What a strand-and-loop surface asks of a small binder

The surface to be covered lies mostly on one strand of the target, running from R11 to E18, with L24, H26 and Y46 on other strands. Loops at L50, G53, G54, L89, H113 and A114 border it. F14, L16 and L24 make greasy patches, T12, T15 and T17 offer polar groups, and R11 and E18 bring opposite charges. The target is a DUF3224 domain-containing protein from an Acidobacteriota bacterium.

Every statement about structure or binding here comes from computer prediction, and nothing has been measured.

Target sequence: MASSGEYSFTRTGFTLTETSPGVLTHVTSFEGSATEFNAPLGSLSYSQPLSEGGASSGTCTWVAKTILEDGTVLADIAHGTFERIGMELRVRIKLNHDLSDGRKLRTEGILNHADGSWTGTYVEVS

The binder is a minibinder of 89 residues. Its strand 1 lies alongside the target strand: K33, I35, A37 and F39 pair with it through their backbones, and F39 also covers T12, G13 and F14. Its helix 2 lays E18, L21, E22 and M25 over F14, L16, L24 and H26. In the loop before that helix, D12 rests on the target's L89.

Starting binder sequence: SEMVEELRNAEDPAAALEAFLEELMARNEGGLKQINAQFFPNGTVTLQVIFDPASKDPEGQRRVARLAEELAQAYEEAMARLRRRRRRQ

Predicted structure:
């Protein structure tokens, strides 16, 4: 039986950095909860040319840690895509995750810029 | 300034703020190297600007820092306006 659940994150801030000449890296920090995970903390990053305005779609990377109730720390590294939707008020984010306990997840969710909420679902895919 | 007025009236203040800060990074005034933003539940934001230490443009650095303060204030005002609108609905 495949595991599934929901997640709910809130944006806490971001960092804009010129990581190499002409390259802007955007890192957004989140905190929140998920069905099987306590207090996930993580960040979502992407890079773009400094000369452009905000990208409407692209690739992104998520990195996170969470602590389970038994004290086990899980690391979570994911890669995927973002796409601004509607009148660019919301962003659809799709990720493929590798957890440090060997599980692989697929997630899809919506980041709402107005309140910084990022909510969605996950399914274990192996 | 034009950025500040637009942010104050934005329908999505966080997205507008992000776009304006990306524009500041692209302008590179004062040797601007990094911007950190922290959002708080009460609808405020703090902004920290970090300049290339080799930069020799202290007037540009002061202008950027002043603009960042004004943008943080405009963000707060925009969020307060949107909260009042939500309570009426």
């Amino acid at each position: 039986m495949a595991s599934s659940g929901e997640y709910s994150f809130t944006r806490t801030g971001f960092t804009l950095t010129e990581t190499s000449p002409g390259v802007l890296t955007h890192v957004t920090s989140f905190e929140g909860s998920a069905t099987e995970f306590n207090a996930p903390l993580g960040s979502l990053s992407y890079s773009q040319p400094l000369s452009e305005g905000g990208a409407s779609s692209g690739t992104c990377t998520w990195v996170a840690k969470t602590i389970l109730e038994d004290g086990t720390v899980l690391a979570d590294i994911a890669h995927g895509t973002f796409e601004r939707i509607g009148m660019e008020l919301r962003v659809r984010i799709k990720l493929n995750h590798d957890l440090s306990d060997g599980r692989k997840l697929r997630t899809e969710g919506i980041l709402n810029h107005a309140d910084g909420s990022w909510t969605g679902t996950y399914v274990e895919v192996s | 300034s034009e950025m500040v007025e637009e942010l104050r009236n934005a329908e999505d203040p966080a997205a507008a703020l992000e776009a304006f800060l990306e524009e500041l990074m692209a302008r590179n005034e004062g040797g601007l190297k990094q911007i950190n933003a922290q959002f708080f539940p009460n609808g405020t934001v703090t902004l920290q600007v970090i300049f290339d230490p080799a930069s020799k443009d202290p007037e540009g650095q002061r202008r950027v820092a002043r603009l960042a303060e004004e943008l943080a204030q405009a963000y707060e005002e925009a969020m307060a306006r949107l909260r009042r609108r939500r309570r009426r609905q």

This sequence is the first current lead. Each variant is compared with the current lead, and its replacements are carried forward only if it is predicted to do better.

Does F39E bring about stronger predicted binding than that of the current lead? Binder F39, on strand 1, bonds through its backbone to the target's T12 and lays its ring over T12, G13 and F14.

Prediction: No, binding weakens, and F39 stays. E39 gains a salt bridge with the target's R11 and keeps the backbone bond, but its side chain no longer covers T12, G13 and F14. The likely reason is that one charge pair does not repay the lost aromatic contact.

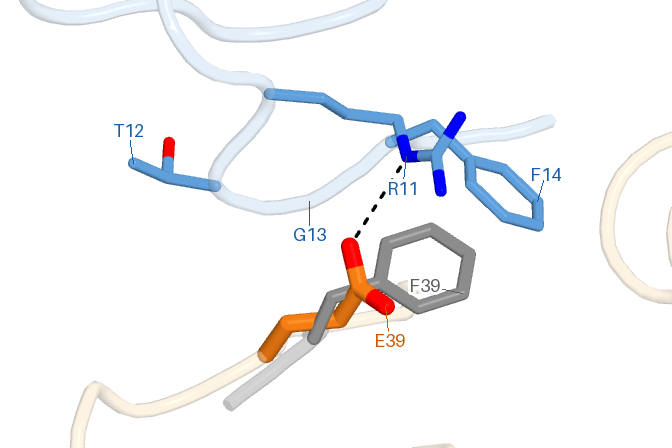
Close-up of F39E, with the old side chain gray, the new one orange, and target residues R11, T12, G13 and F14 blue. Here and below, any dashes link polar atoms that lie close in one sampled model; the text follows the consensus of the predictions, so the two can differ.

Is the interaction with the target likely to be reinforced by M25H? Binder M25, on helix 2, lies against the target's L16, T17 and L24.

Prediction: No, it is likely undermined, and by a wide margin, so M25 remains. The model finds no dependable placement for this variant, which means no new contacts can be read. Histidine is more polar than methionine, and that probably suits the two leucines poorly.

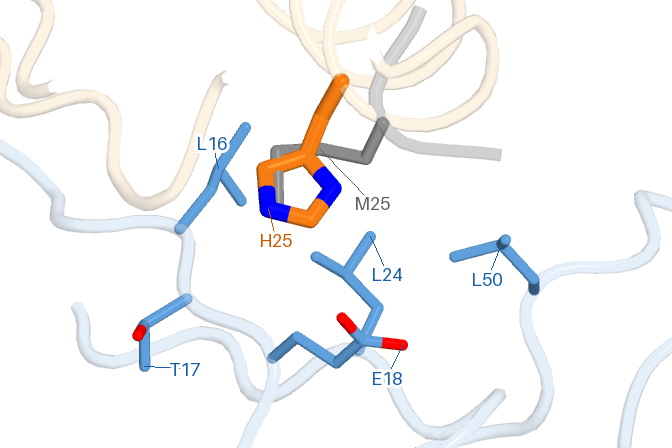
Close-up of M25H beside target residues L16, T17, E18, L24 and L50.

Is the variant with L21M, A37Y and M79V predicted to hold on to the target more tightly? Binder L21, on helix 2, touches the target's F14. A37, on strand 1, touches F14 too and pairs with it through the backbone. M79, on helix 3, has no lasting contact with the target.

Prediction: Seemingly not; its grip loosens greatly, and the current lead is unchanged. No reliable pose emerges, so the three replacements cannot be told apart. One possibility is that tyrosine, far larger than alanine, crowds the place beside F14.

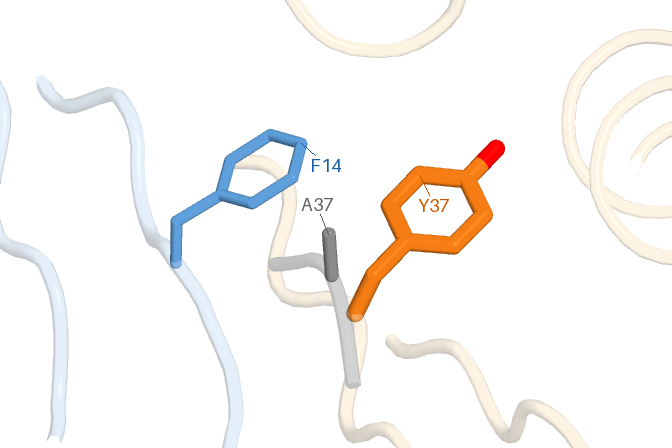
Close-up of A37Y beside target residue F14.

Does the pair E22N and A26F reduce predicted binding to the target? Both positions are on the binder's helix 2. E22 lies against the target's L16 and L24, while A26 only grazes L50.

Prediction: Yes, it reduces it, and neither replacement is kept. The modelled placement is too uncertain to show what N22 or F26 touches. Asparagine is shorter than glutamate and may reach the leucines less well, though F26 could equally be at fault.

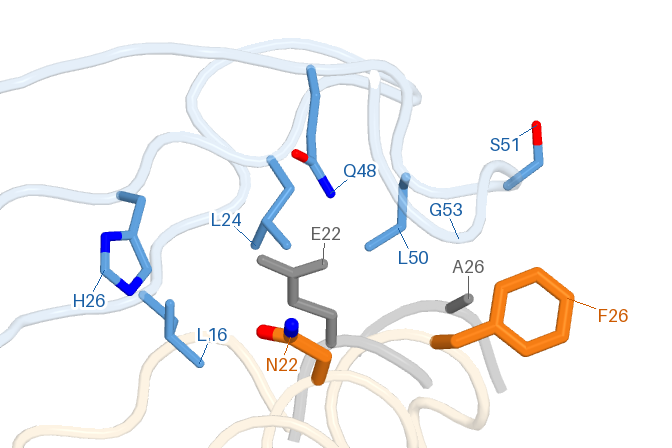
Close-up of E22N and A26F, with target residues L16, L24, H26, Q48, L50, S51 and G53.

Is predicted binding to the target diminished in the variant with D12T, L21R and M25Y? In the binder's loop, D12 rests on the target's L89. On helix 2, L21 touches F14, and M25 covers L16, T17 and L24.

Prediction: Yes, diminished, and severely; the current lead stands. Again no trustworthy pose is available. L21R sets a positive charge where a greasy side chain met F14, which may contribute, but the three effects cannot be separated.

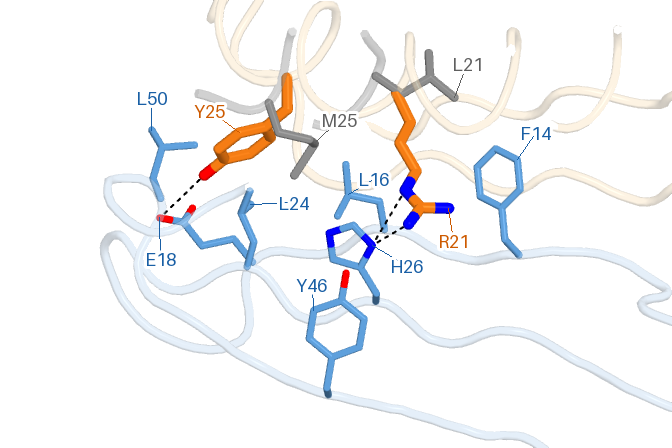
Close-up of M25Y and L21R, with target residues F14, L16, E18, L24, H26, Y46 and L50.

How does Q38R rate: helps, hurts, or neutral? Binder Q38, on strand 1, makes only slight contact with the target's T12 and G13.

Prediction: Helps. R38 joins the current lead. Its contacts are the same slight ones to T12 and G13, so they do not explain the gain.

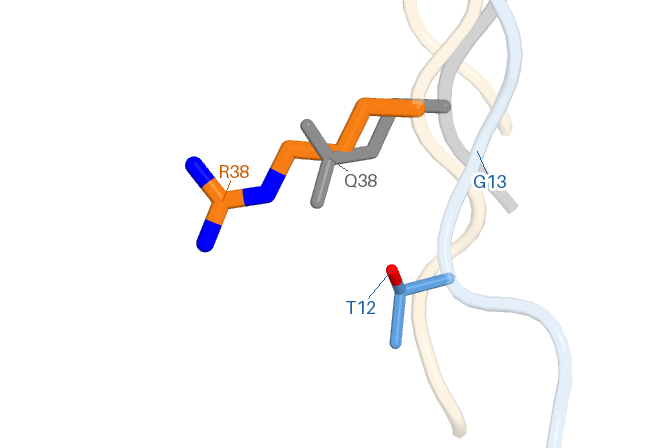
Close-up of Q38R beside target residues T12 and G13.

Does the pair D12I and F39W bring about stronger predicted binding than that of the current lead? The binder's D12 now rests on the target's A114. F39 covers R11, T12, G13 and F14 and keeps its backbone bond to T12.

Prediction: No; binding matches the current lead, so neither replacement is adopted. I12 touches L89 as well as A114, and W39 keeps every contact F39 had. Tryptophan, like phenylalanine, is large and aromatic, which probably explains why the contacts at position 39 survive.

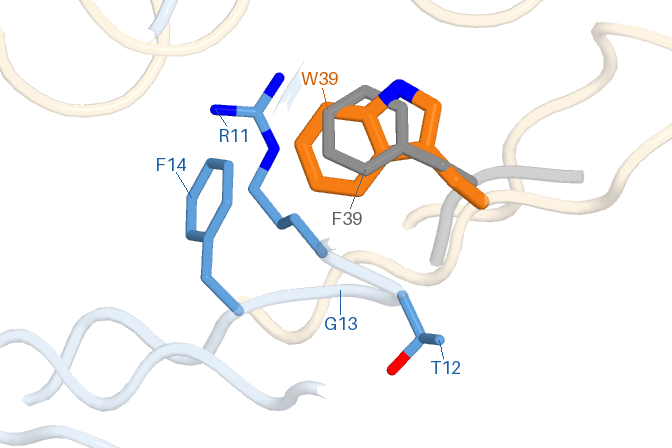
Close-up of F39W beside target residues R11, T12, G13 and F14.

Is the interaction with the target likely to be reinforced by A14Y, I35F and R38T together? Binder A14, on helix 2, lightly meets the target's R11, H113 and A114. On strand 1, I35 pairs with L16 through its backbone, and R38 lightly meets T12 and G13.

Prediction: No, it is likely left as is, and the current lead keeps A14, I35 and R38. Y14 now covers R11, F14 and H113, and F35 adds side-chain contact with L16, while T38 touches what R38 did. Elsewhere, binder D12 exchanges A114 for H113, and binder E18 loses F14. Gains and losses may cancel.

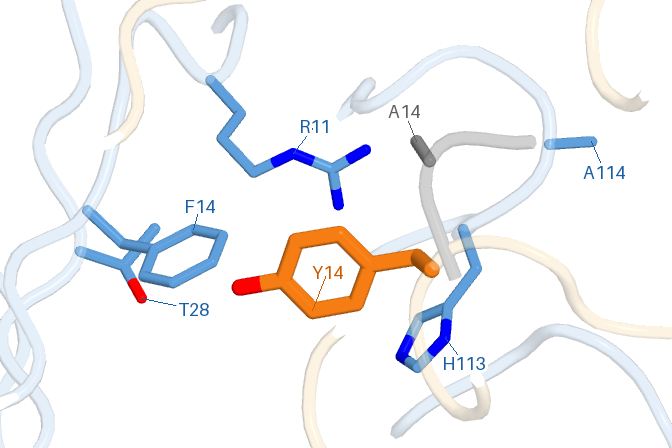
Close-up of A14Y, with target residues R11, F14, T28, H113 and A114.

Is the variant with E18V, M25K and A37V predicted to hold on to the target more tightly? On the binder's helix 2, E18 touches the target's F14 and H26 and hydrogen-bonds to H26, and M25 covers L16, T17 and L24. On strand 1, A37 touches F14 and pairs with it through the backbone.

Prediction: Seemingly not; its grip loosens by a large margin, and all three original residues stay. The pose cannot be trusted, so new contacts are unknown. M25K brings a charge to a greasy patch, a plausible cause, but E18V also removes a hydrogen-bonding side chain.

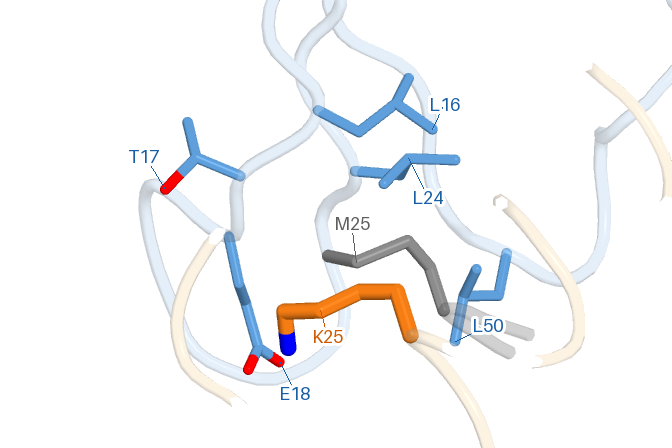
Close-up of M25K, with target residues L16, T17, E18, L24 and L50.

Does the set N9A, L21A and F40Y reduce predicted binding to the target? Binder L21, on helix 2, touches the target's F14. N9, on helix 1, and F40, on strand 1, have no lasting contact with the target.

Prediction: No, it increases it, and all three replacements enter the current lead. A21 still touches F14, while A9 and Y40 remain without steady contact. Elsewhere, binder E22 gains a hydrogen bond to H26 and binder Q34 gains one to T17. These bonds may help, but no single replacement can claim the gain.

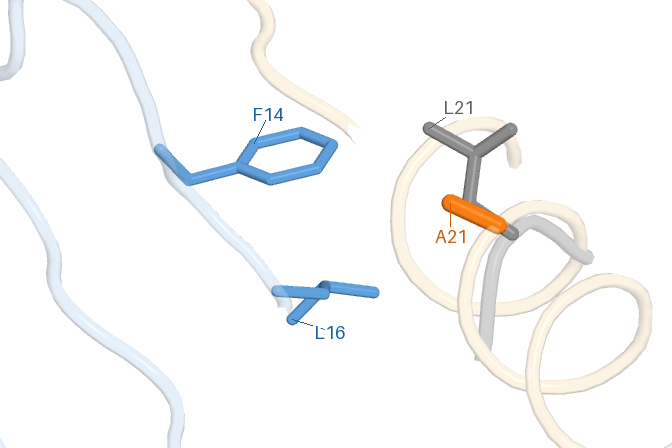
Close-up of L21A beside target residues F14 and L16.

Is predicted binding to the target diminished in the A21V variant? Binder A21, on helix 2, touches the target's F14.

Prediction: Yes, diminished, and strongly; A21 stays. V21 keeps F14 and even adds L16, so the contacts do not explain the loss.

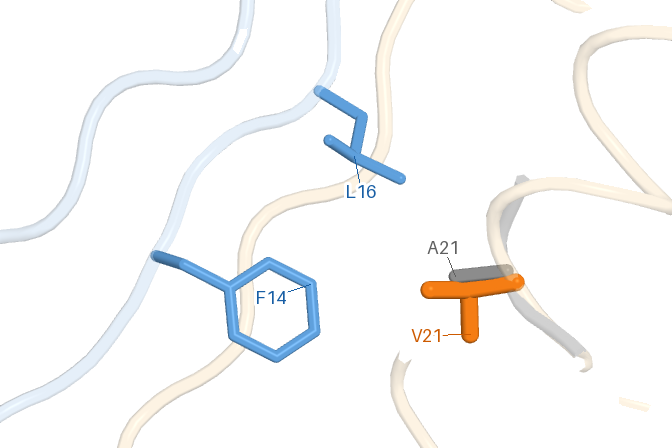
Close-up of A21V beside target residues F14 and L16.

How does the set A14E, A26T and F39K rate: helps, hurts, or neutral? On the binder's helix 2, A14 grazes the target's R11 and A26 grazes L50. On strand 1, F39 covers R11, T12, G13 and F14, with a backbone bond to T12.

Prediction: Hurts. The current lead is unchanged. E14 forms a salt bridge with R11, and T26 still grazes L50. K39 keeps the backbone bond but its side chain touches only T12. Losing the aromatic cover at position 39 is a likely cause, though the replacements were not tested apart.

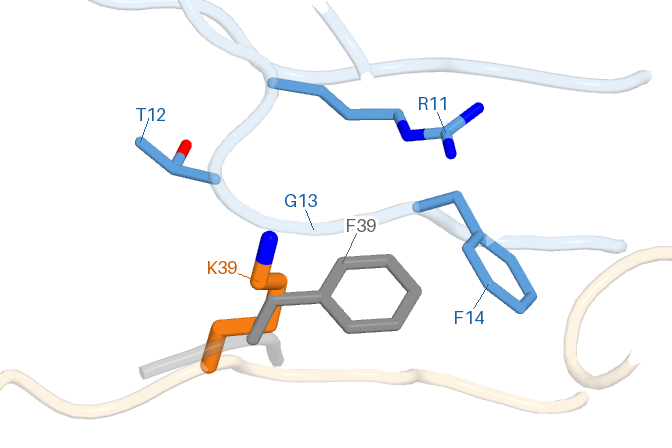
Close-up of F39K beside target residues R11, T12, G13 and F14.

Does the pair Q34R and A37P bring about stronger predicted binding than that of the current lead? Both positions are on the binder's strand 1. Q34 touches the target's T15 and T17 and hydrogen-bonds to T17, while A37 touches F14 and pairs with it through the backbone.

Prediction: No, binding weakens drastically, and both original residues remain. The model gives no dependable pose. Proline generally disturbs paired strands, so A37P is a reasonable suspect, but Q34R is not cleared.

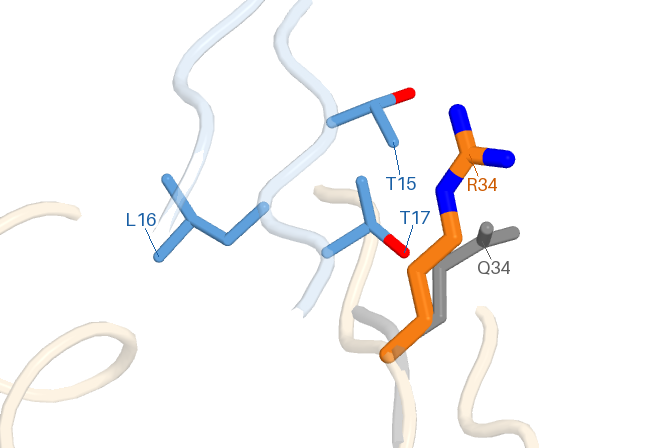
Close-up of Q34R, with the variant laid onto the earlier design's pose, beside target residues T15, L16 and T17.

Is the interaction with the target likely to be reinforced by D12N and A37V? The binder's loop residue D12 touches the target's L89 and A114. On strand 1, A37 touches F14 and pairs with it through the backbone.

Prediction: Yes, it is likely reinforced, and N12 and V37 both join the current lead. N12 keeps L89 but not A114, and V37 retains both kinds of contact with F14. Binder M25 gains contact with the target's E18, while binder E22 loses H26. With losses alongside gains, the contacts give no clear reason.

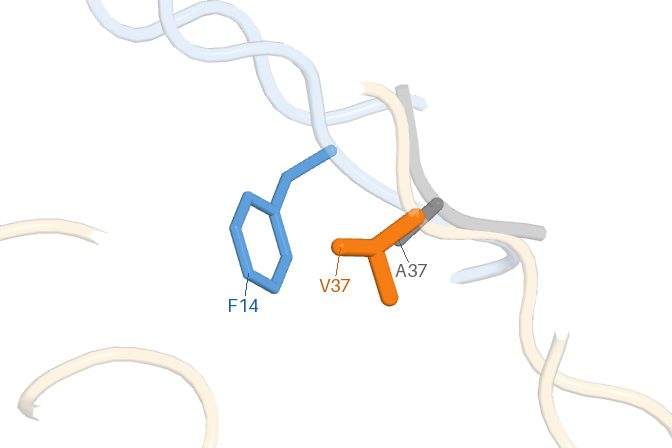
Close-up of A37V beside target residue F14.

Is the variant with A26F, R38G and F39H predicted to hold on to the target more tightly? Binder A26, on helix 2, grazes the target's L50. On strand 1, R38 lightly meets T12 and G13, and F39 covers R11, T12, G13 and F14 with a backbone bond to T12.

Prediction: Seemingly not; its grip loosens badly, and none of the three is kept. F26 has no steady contact, and G38 touches what R38 did. H39 keeps R11 and the backbone bond, but its side chain no longer covers T12, G13 and F14. Histidine is smaller and more polar than phenylalanine, which may explain part of the loss.

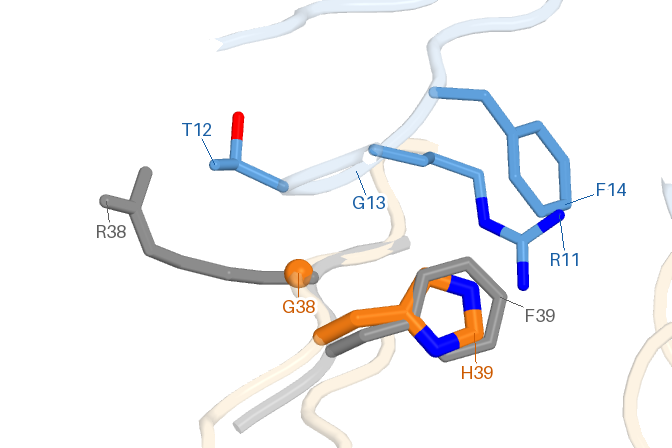
Close-up of F39H and R38G beside target residues R11, T12, G13 and F14.

Does N12D reduce predicted binding to the target? Binder N12, in the loop before helix 2, rests on the target's L89.

Prediction: Yes, it reduces it, so N12 stays. D12 makes only faint contact with L89, H113 and A114. Aspartate's charge probably suits greasy L89 less well than neutral asparagine does. Because this replacement is tested alone, it suggests that N12 contributes to the current lead.

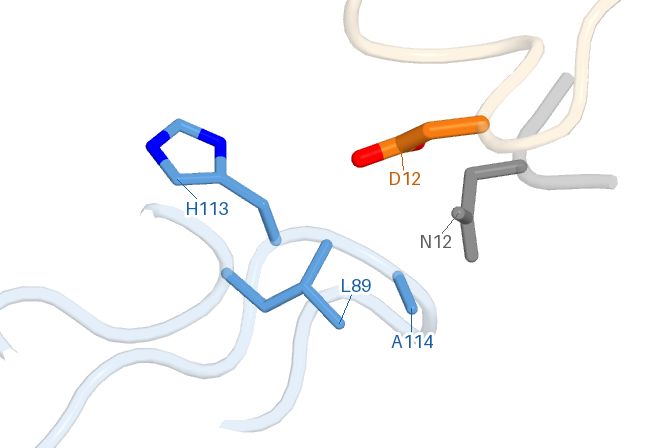
Close-up of N12D beside target residues L89, H113 and A114.

Is predicted binding to the target diminished in the variant with E6A, V37Q and F39Q? Binder E6, on helix 1, has no steady contact with the target. On strand 1, V37 touches F14 and pairs with it through the backbone, and F39 covers R11, T12, G13 and F14 with a backbone bond to T12.

Prediction: Yes, diminished, and heavily; the current lead is retained. A6 still touches nothing steadily, and Q37 keeps V37's contacts. Q39 holds only the backbone bond. The lost aromatic cover is again a likely contributor, though not an isolated one.

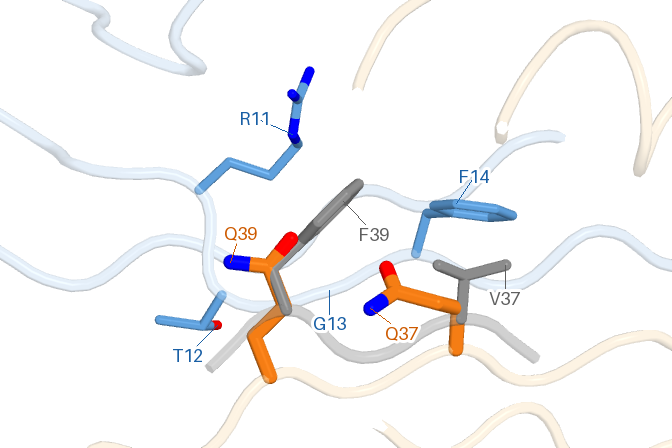
Close-up of F39Q and V37Q beside target residues R11, T12, G13 and F14.

The best design overall, by these predictions, is therefore the starting binder with N9A, D12N, L21A, A37V, Q38R and F40Y. It is predicted to bind far better than the start, and its modelled interface is confident.

Final binder sequence: SEMVEELRAAENPAAALEAFAEELMARNEGGLKQINVRFYPNGTVTLQVIFDPASKDPEGQRRVARLAEELAQAYEEAMARLRRRRRRQ

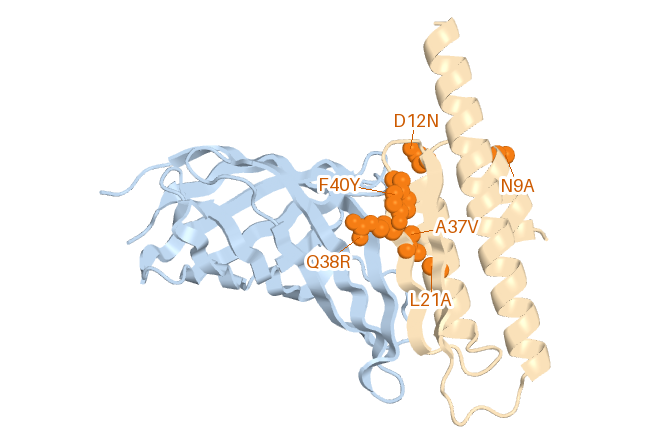
The whole final complex, with the target pale blue, the binder pale orange, and the side chains that differ from the start shown as orange spheres.

What does this target want from a binder? The predictions favor a strand paired with the target's R11 to E18 stretch, and a helix covering F14, L16, L24 and H26. On the strand, position 39 wants a large aromatic: phenylalanine serves, and tryptophan keeps the same contacts in a variant that ties. Glutamate there is predicted to be worse on its own, and lysine, histidine and glutamine all appear in losing groups. Position 37 accepts valine in the final design, whereas tyrosine, proline and glutamine occur only in losing combinations.

On the helix, position 25 favors methionine against L16 and L24. Histidine alone is heavily penalized, and tyrosine and lysine fall in losing groups. Position 21 favors alanine over valine in a direct test, for reasons the contacts do not show. Glutamate at 18 seems worth keeping for its contacts with F14 and H26, though its replacement was tested only in company. In the loop, position 12 favors neutral, polar asparagine over aspartate beside L89; isoleucine there appears only in a pair that ties. Arginine at 38 is favored over glutamine, without a visible cause.

The broader caution from these predictions is to avoid trading greasy or aromatic cover for a lone charge, even one that finds a partner in R11, and not to assume that more contacts mean stronger predicted binding.